# Fitting a minibinder to MraZ

Our target was the transcriptional regulator MraZ from Bacteroidota: MGFFSGEYDCTVDAKGRMVLPARIKSNLPDIDAGNVVLTRGFESCIVLYSQTEFKKIYSKVSGLNEFSEEYRVFQRNFFRGINEVELDSNGRLLIPKMLMAHAQLEKDITVVGMGNRVEIWSPDLYQKFLIQDSSEFAQLAEKYLAPTKKE

Our starting point was this 93-residue minibinder: SELLEEARERLYEVAKKRGSNMLSEVRVVVRSVLEQAGSSTPELEKSILSIAVEIMKELGYSRKEILALMFSLIMVFVDFEDELEEEEEEEND

The predicted pose of the binder on its target:
């Protein structure tokens, strides 16, 4: 199956298009025929899935048969943000305006392979989560309270 | 089962601590459970979700926090299945 890796500095043009990094594009399953799925990340980012991988996630979410309020609210929130997008002949995709706003994207963006998915971030927001992921537990509290210099 | 009872105890301890990295710790616990089981069946996945949600409700976590947990667990299940598929492909070489 496709495996997405790497960090890439990319740009979004005035129309909201970005060029998908070549290594990311090359790992999309051929059967998807250039179609990808963009969703809202739970954080302020966009998540890109191959169609093949998205079907696995969709199956698990749709299979939540618990009629508890939590499961129904989860399903509604999950399904609201799904956008199917096709890569053009130049390997570019159009990011819907609502997803641009959700992730607070401007011209510069960071694209990150996460194994079975790709995340698309504003660089500033990504740096906050990158430090969190690569830091000890104590530094996590530092980010939430005060991203300032120590005395 | 015995595996699920151990999972409940470990998840409860993580949730009770209320650390800022709770979701990461939950993912580690659930990952360990899946590795011990050797598979991620729908029944096991639903049991883990039910246990985790029950614990968070018991401990007074917000709806937003519970939704974040559910999403995190869904991704752990998918990631684990993807890894098992890769291992099967390698063994068939």
């Amino acid at each position: 199956m496709g495996f997405f890796s790497g960090e890439y500095d990319c740009t979004v043009d005035a129309k909201g298009r970005m060029v998908l990094p070549a290594r990311i594009k090359s790992n999309l399953p051929d059967i998807d025929a250039g179609n990808v799925v963009l969703t809202r990340g739970f954080e302020s980012c966009i998540v890109l899935y191959s169609q093949t991988e998205f079907k696995k996630i969709y199956s698990k979410v749709s299979g939540l048969n618990e009629f508890s309020e939590e499961y129904r609210v989860f399903q509604r929130n999950f399904f609201r943000g799904i956008n199917e997008v096709e890569l053009d002949s130049n390997g570019r995709l159009l990011i819907p305006k609502m997803l641009m706003a959700h992730a607070q994207l401007e011209k510069d963006i960071t694209v990150v392979g996460m194994g079975n998915r790709v995340e698309i971030w504003s660089p500033d927001l990504y740096q906050k989560f990158l430090i969190q992921d690569s830091s000890e537990f104590a530094q996590l509290a530092e980010k939430y309270l005060a991203p300032t210099k120590k005395e | 089962s015995e595996l699920l009872e151990e999972a409940r105890e470990r998840l409860y301890e993580v949730a009770k601590k209320r650390g800022s990295n709770m979701l990461s710790e939950v993912r580690v616990v659930v990952r360990s459970v899946l590795e011990q089981a050797g598979s991620s069946t729908p029944e096991l996945e639903k049991s883990i979700l039910s246990i985790a949600v029950e614990i968070m409700k018991e401990l007074g976590y917000s709806r937003k926090e519970i939704l974040a947990l559910m999403f995190s667990l869904i991704m752990v299940f998918v990631d684990f299945e993807d890894e098992l598929e890769e291992e099967e492909e390698e063994e068939n070489d």

Let's begin with the site. The target offered an aromatic patch made of F42, Y71, F74 and F78, with the acidic pair E69 and E70 beside it. Another target helix carried E53, I57 and two lysines, K56 and K60. The binder met this surface with its third and fourth helices, laying hydrophobic side chains on the aromatic rings and pairing charges around them.

Every structure and outcome here came from a computer prediction, and nothing was measured at the bench. At each step, a script made one or more swaps in the parent sequence, meaning the best design up to that point. Swaps always refer to binder residues.

## The aromatic patch and the binder's third helix

We began with K46Q, L69V and F71M, and predicted affinity rose. On the binder's third helix, K46 had only grazed the target's G63 and N65, whereas Q46 rested against the target's Y71 and hydrogen-bonded to it. Binder S50 gained a hydrogen bond to the same tyrosine. On the fourth helix, flexible M71 kept the phenylalanine's contacts with the target's F42 and F74 and also reached F78. Position 69 made no lasting contact either way. The credit could not be divided, and all three swaps entered the parent sequence.

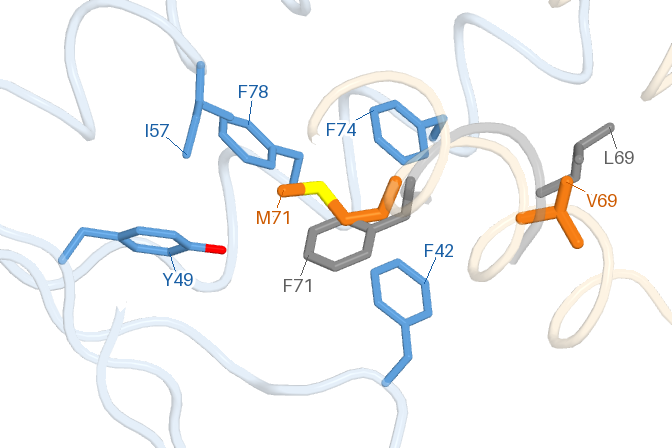
F71M and L69V near target F42, Y49, I57, F74 and F78, with old side chains in gray, new ones in orange and target residues in blue. These views use one predicted model apiece and draw its polar contacts as dashes; the description keeps to bonds found in a majority of the models.

Next came E45D, Q46L and L49F, all on the third helix, for a predicted loss. D45 kept the salt bridge to the target's K60. L46 and F49 both settled against the target's L64 and Y71, but a leucine side chain cannot hydrogen-bond. Perhaps the added packing did not repay the glutamine's lost bond. The parent sequence stayed.

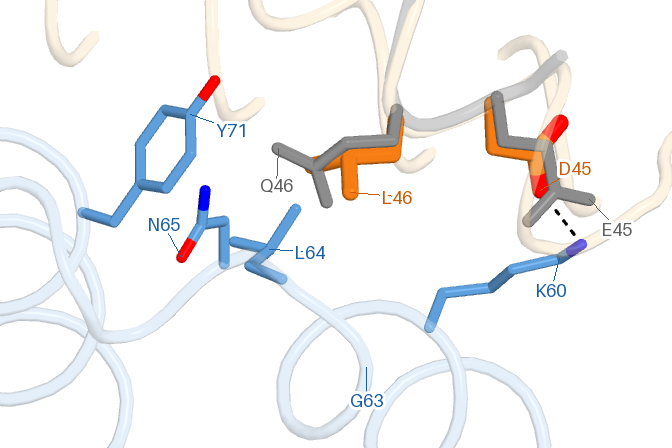
Q46L and E45D beside target K60, G63, L64, N65 and Y71.

S24T, on its own, left predicted affinity about level. Neither serine nor threonine at this second-helix position stayed in touch with the target, and the swap was not kept.

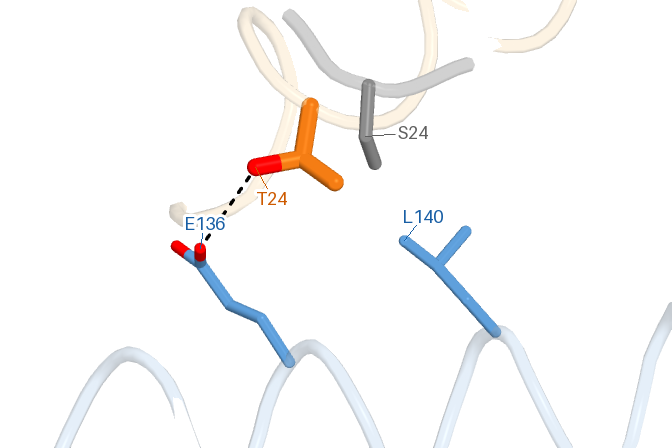
S24T, shown with target E136 and L140.

With Q46I, V53I and E81R, predicted affinity fell. I46 gave up the hydrogen bond and merely brushed the target's Y71, although I53 now reached that ring. On the fourth helix, E81 had formed a salt bridge with the target's K60, and arginine put a positive charge beside that lysine instead. Either lost bond could have mattered, and the swaps were dropped.

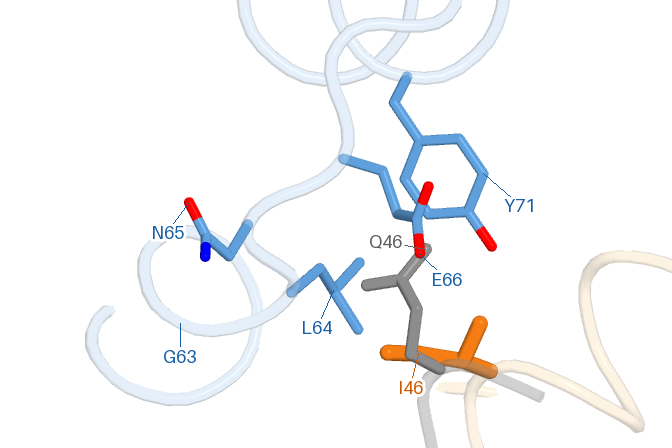
Q46I near target L64, N65, E66 and Y71.

S32G, Q46L and L49A made the design less likely to bind, by the model. Position 32 had no stable contact. L46 lay against the target's L64 and E66, and A49 against its F67, while binder positions 46, 50 and 70 all lost their hold on the target's Y71. We can infer that the polar contacts to this tyrosine were worth keeping, and the parent sequence retained them.

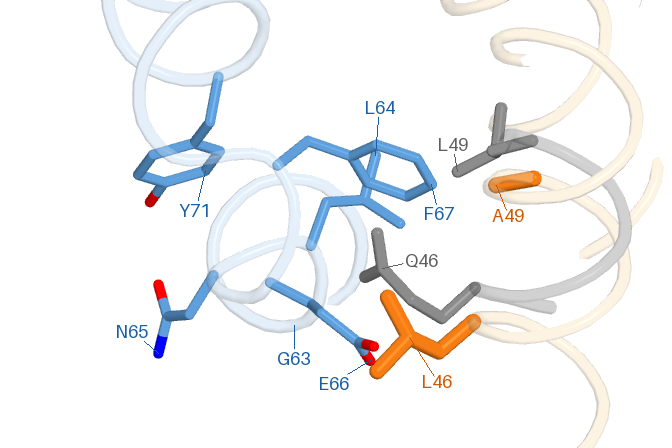
Q46L and L49A with target L64, E66, F67 and Y71.

The following step combined S32Q, R63H and M70W, and predicted affinity decreased. Position 32 again stayed clear. On the fourth helix, the large W70 extended beyond the target's Y71 and F74 to its V61, L64 and Q75. But binder Q46 lost its hydrogen bond, and H63 lacked the arginine's salt bridge to the target's E69. Notice that wider hydrophobic contact apparently failed to cover these costs. Nothing was carried forward.

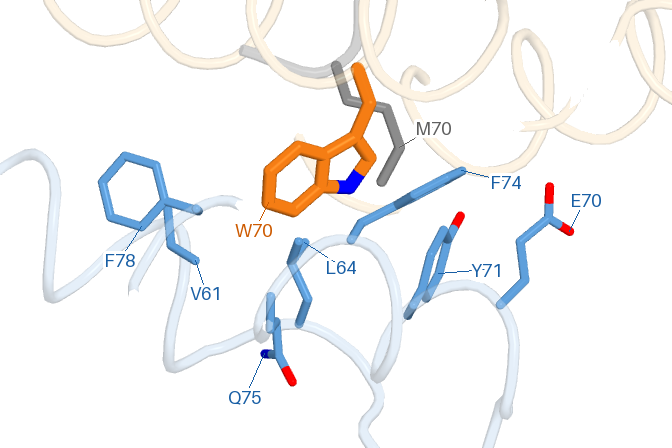
M70W among target V61, L64, Y71, F74 and Q75.

## The charged borders at target K60 and E70

After E45Q, A68M and F77K, predicted affinity was far lower. The model could not place this binder reliably, so we had no new contacts to read. In the parent sequence, which stayed, A68 touched the target's F42, while E45 and F77 both met its K60. Removing an acid and adding a lysine near that positive charge was a plausible cause.

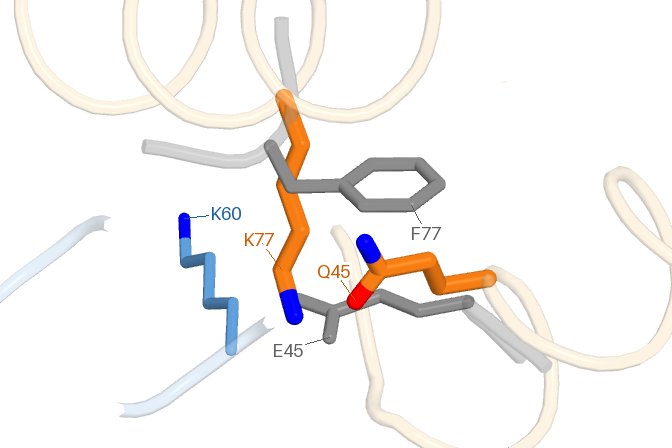
E45Q and F77K around target K60.

The single swap V53Y brought a predicted loss. Tyrosine leaned on the target's E70 as valine had, but the binder shifted. Its K57 stopped packing against that glutamate, and its Q46 traded its earlier contacts with the target's Y71 for a backbone hydrogen bond. The ring was probably too bulky for this part of the third helix, and valine remained.

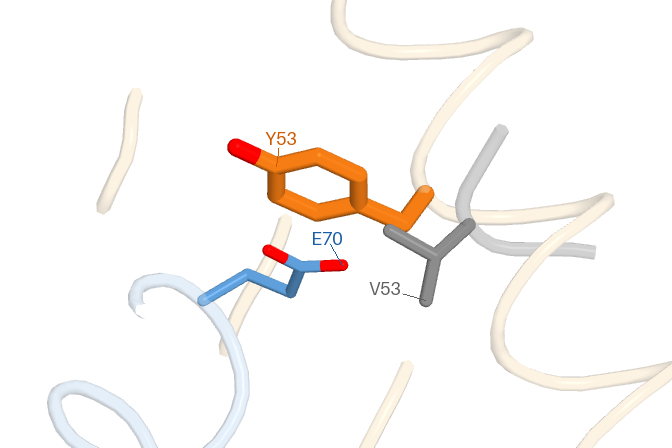
V53Y next to target E70.

Then R63M, also alone, increased predicted affinity. On the fourth helix, arginine had formed a salt bridge with the target's E69 and touched its V73. Methionine surrendered the bridge and lay across the target's E69, E70 and V73. Why might that help? An exposed salt bridge is often worth little because water competes for both charges, and glutamates have carbon stems that a flexible, nonpolar side chain can cover. M63 joined the parent sequence.

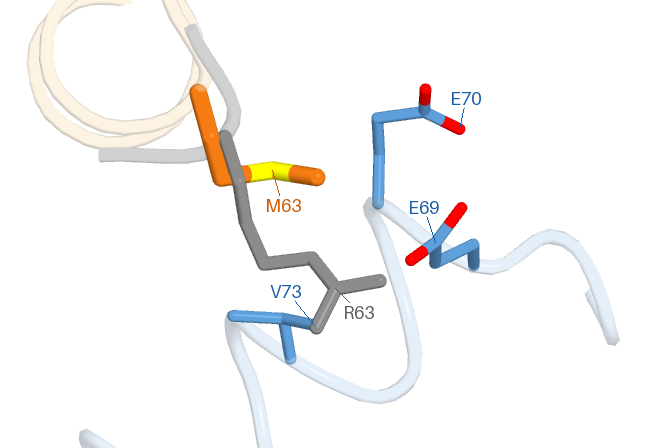
R63M with target E69, E70 and V73.

E54D made no appreciable difference to predicted affinity. It shortened a third-helix acid that held no contact with the target at either length, and it was left behind.

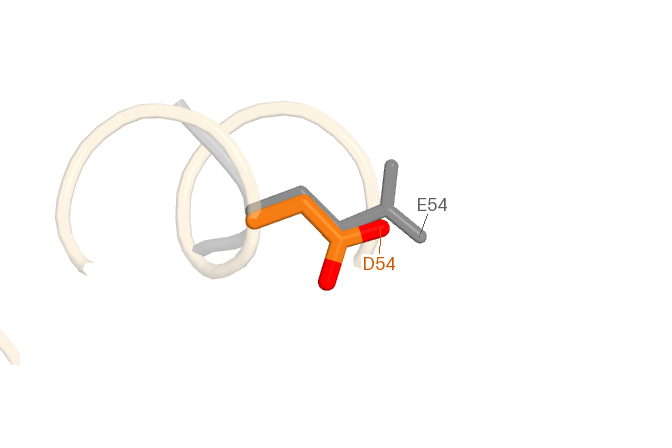
E54D, with no target residue near enough to draw.

## Along the binder's fourth helix

E45A, V78A and D79E together produced a large predicted loss. A45 no longer paired with the target's K60. V78 had nestled among the target's K56, I57 and K60, whereas alanine only skimmed its E53 and I57. E79 lost the aspartate's hydrogen bond to the target's N116. Each swap removed something, so none could be singled out, and all were discarded.

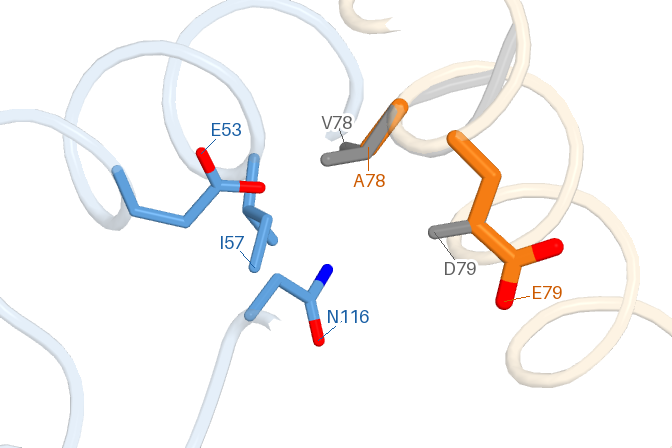
V78A and D79E near target E53, I57 and N116, with the old binder overlaid on the new pose.

Predicted affinity fell steeply in the step that followed, with S20R, M71L and V78E. In a binder loop, R20 lost the serine's hydrogen bond to the target's E136, while L71 still sat on the aromatic patch. E78 gained a salt bridge to the target's K60 but also approached its negative E53. That repulsion, and the cost of tucking a charge into the valine's place, may have outweighed the bridge. The parent sequence stood.

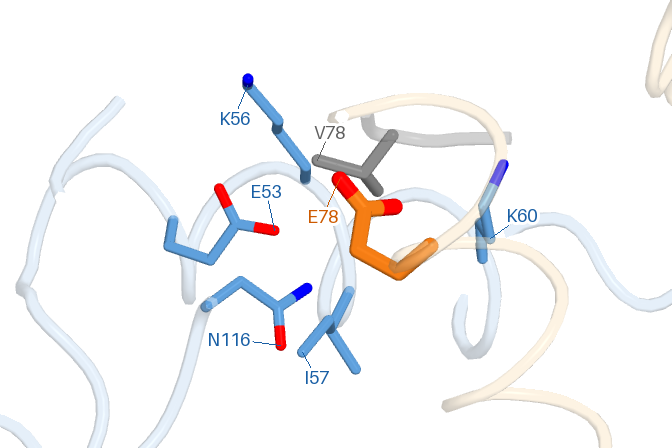
V78E among target E53, K56, I57, K60 and N116.

A68K, M75N and D82E gave a predicted gain. Where A68 had by now only grazed the target's F42, lysine reached its E43 and formed a salt bridge. N75 exchanged the methionine's packing on the target's Y49 and I57 for a hydrogen bond to its N116, which binder D79 released. E82 behaved like the aspartate, pairing with the target's K56 while close to its E53. The new polar pairings seemed the likeliest explanation, though neither was tested alone. All three swaps were adopted.

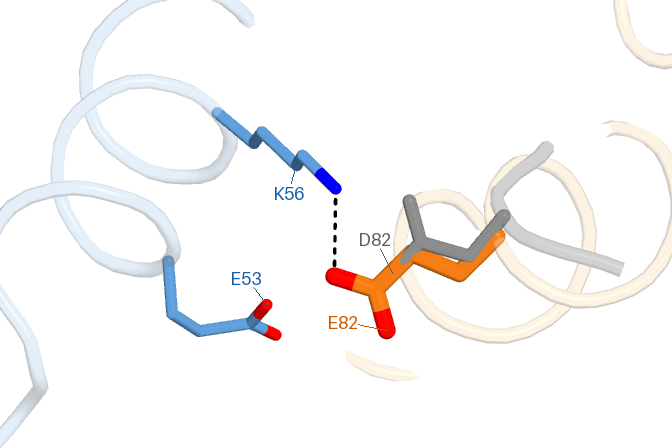
D82E beside target E53 and K56.

With L49N, M63Y and E81F, the design was much less likely to bind, by the model. Position 49 remained at the fringe. Y63 hydrogen-bonded to the target's E69 but left its V73, and F81 abandoned the salt bridge to its K60 without finding another partner. Binder Q46 also lost its hydrogen bond. These costs probably added up, and the swaps went no further.

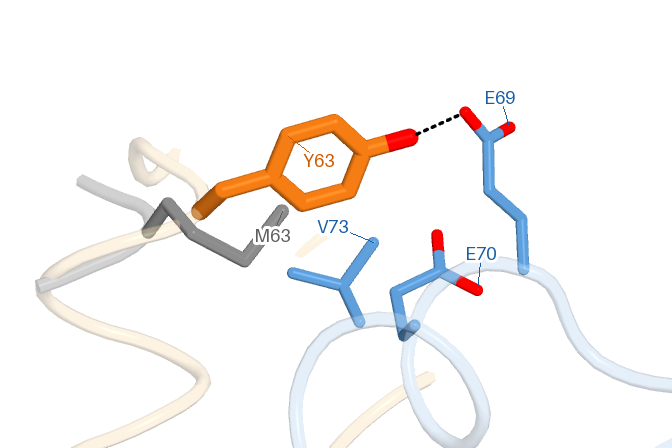
M63Y with target E69, E70 and V73.

E45R, M63F and E85A lowered predicted affinity sharply. R45 turned an attraction to the target's K60 into a meeting of positive charges. F63 touched the target's V73 but not its E69 or E70, so neither aromatic ring had reproduced the methionine's coverage. E85 had little contact left to lose. The charge reversal was a natural suspect, and the parent sequence was unchanged.

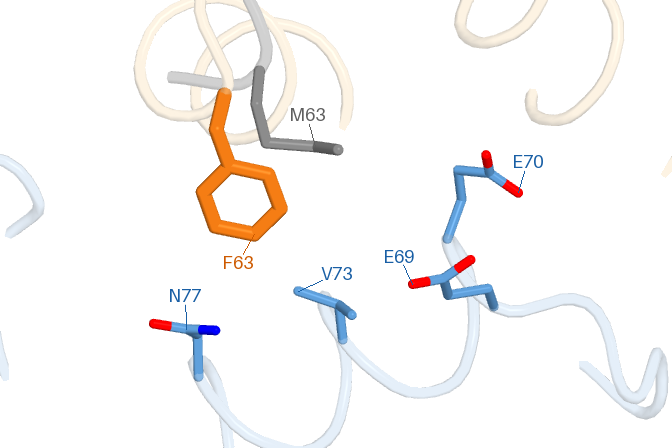
M63F near target E69, E70, V73 and N77.

Three tryptophans arrived as E45W, V78W and E89W, and predicted affinity decreased greatly. W45 could rest on the target's K60 but could not pair with its charge. W78 spread toward the target's Y49, E53 and N116, leaving its K56 and K60, and W89 found no partner. Binder Q46 and K68 lost their polar bonds too, suggesting that the bulk disturbed the wider fit. None was retained.

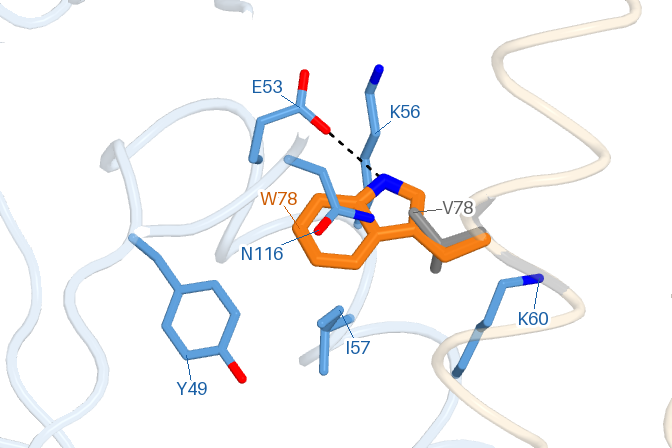
V78W near target Y49, E53, I57 and N116, with the old binder superimposed on the new pose.

For K57P, I74F and N75K, the predicted loss was large. No trustworthy placement emerged, so we could reason only from the old contacts. K57 had paired with the target's E70, I74 had leaned on its K60, and N75 had bonded to its N116. Proline may also have distorted the third helix. The parent sequence was kept.

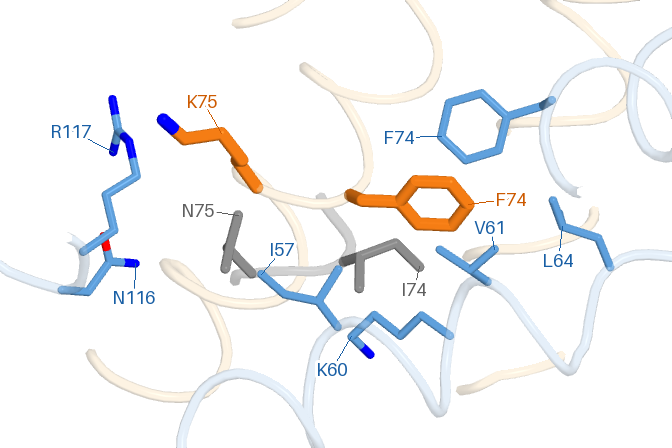
I74F and N75K with target I57, K60, F74, N116 and R117.

## The whole interface

The best design carried K46Q, R63M, A68K, L69V, F71M, M75N and D82E. Its predicted affinity was far higher than at the start, and its interface was modelled with confidence.

Its sequence was: SELLEEARERLYEVAKKRGSNMLSEVRVVVRSVLEQAGSSTPELEQSILSIAVEIMKELGYSMKEILKVMMSLINVFVDFEEELEEEEEEEND

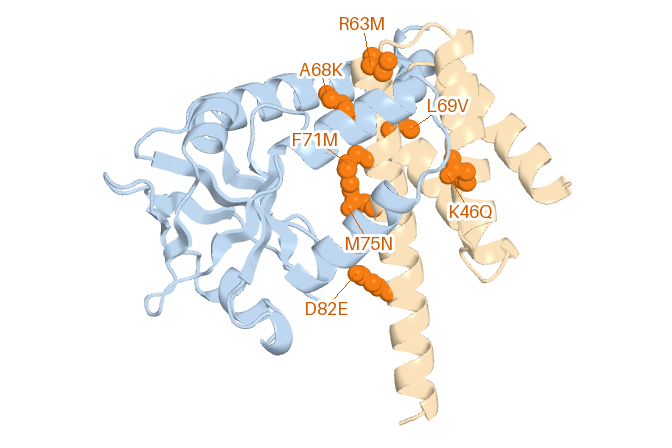
The final complex, with the target in pale blue, the binder in pale orange and side chains that differ from the start as orange spheres.

So what did this target want? The predictions favored a hydrophobic center, with binder L67, M70 and M71 on the aromatic patch and a compact V78 against the target's K56, I57 and K60. At binder position 63 they favored flexible methionine, the only predicted gain traced to a single swap.

Around that center they favored matched polar partners: binder Q46 and S50 for the target's Y71, acids at 45 and 81 for its K60, and an acid at 82 for its K56. Likewise, binder K57, K68 and N75 met the target's E70, E43 and N116, respectively.

The warnings came mostly from combined swaps, so they were less certain. The predictions disfavored neutral or positive replacements for the acids facing the target's K60, hydrophobic residues at binder position 46, aromatic rings at 53 or 63, and a tiny, charged or bulky side chain at 78.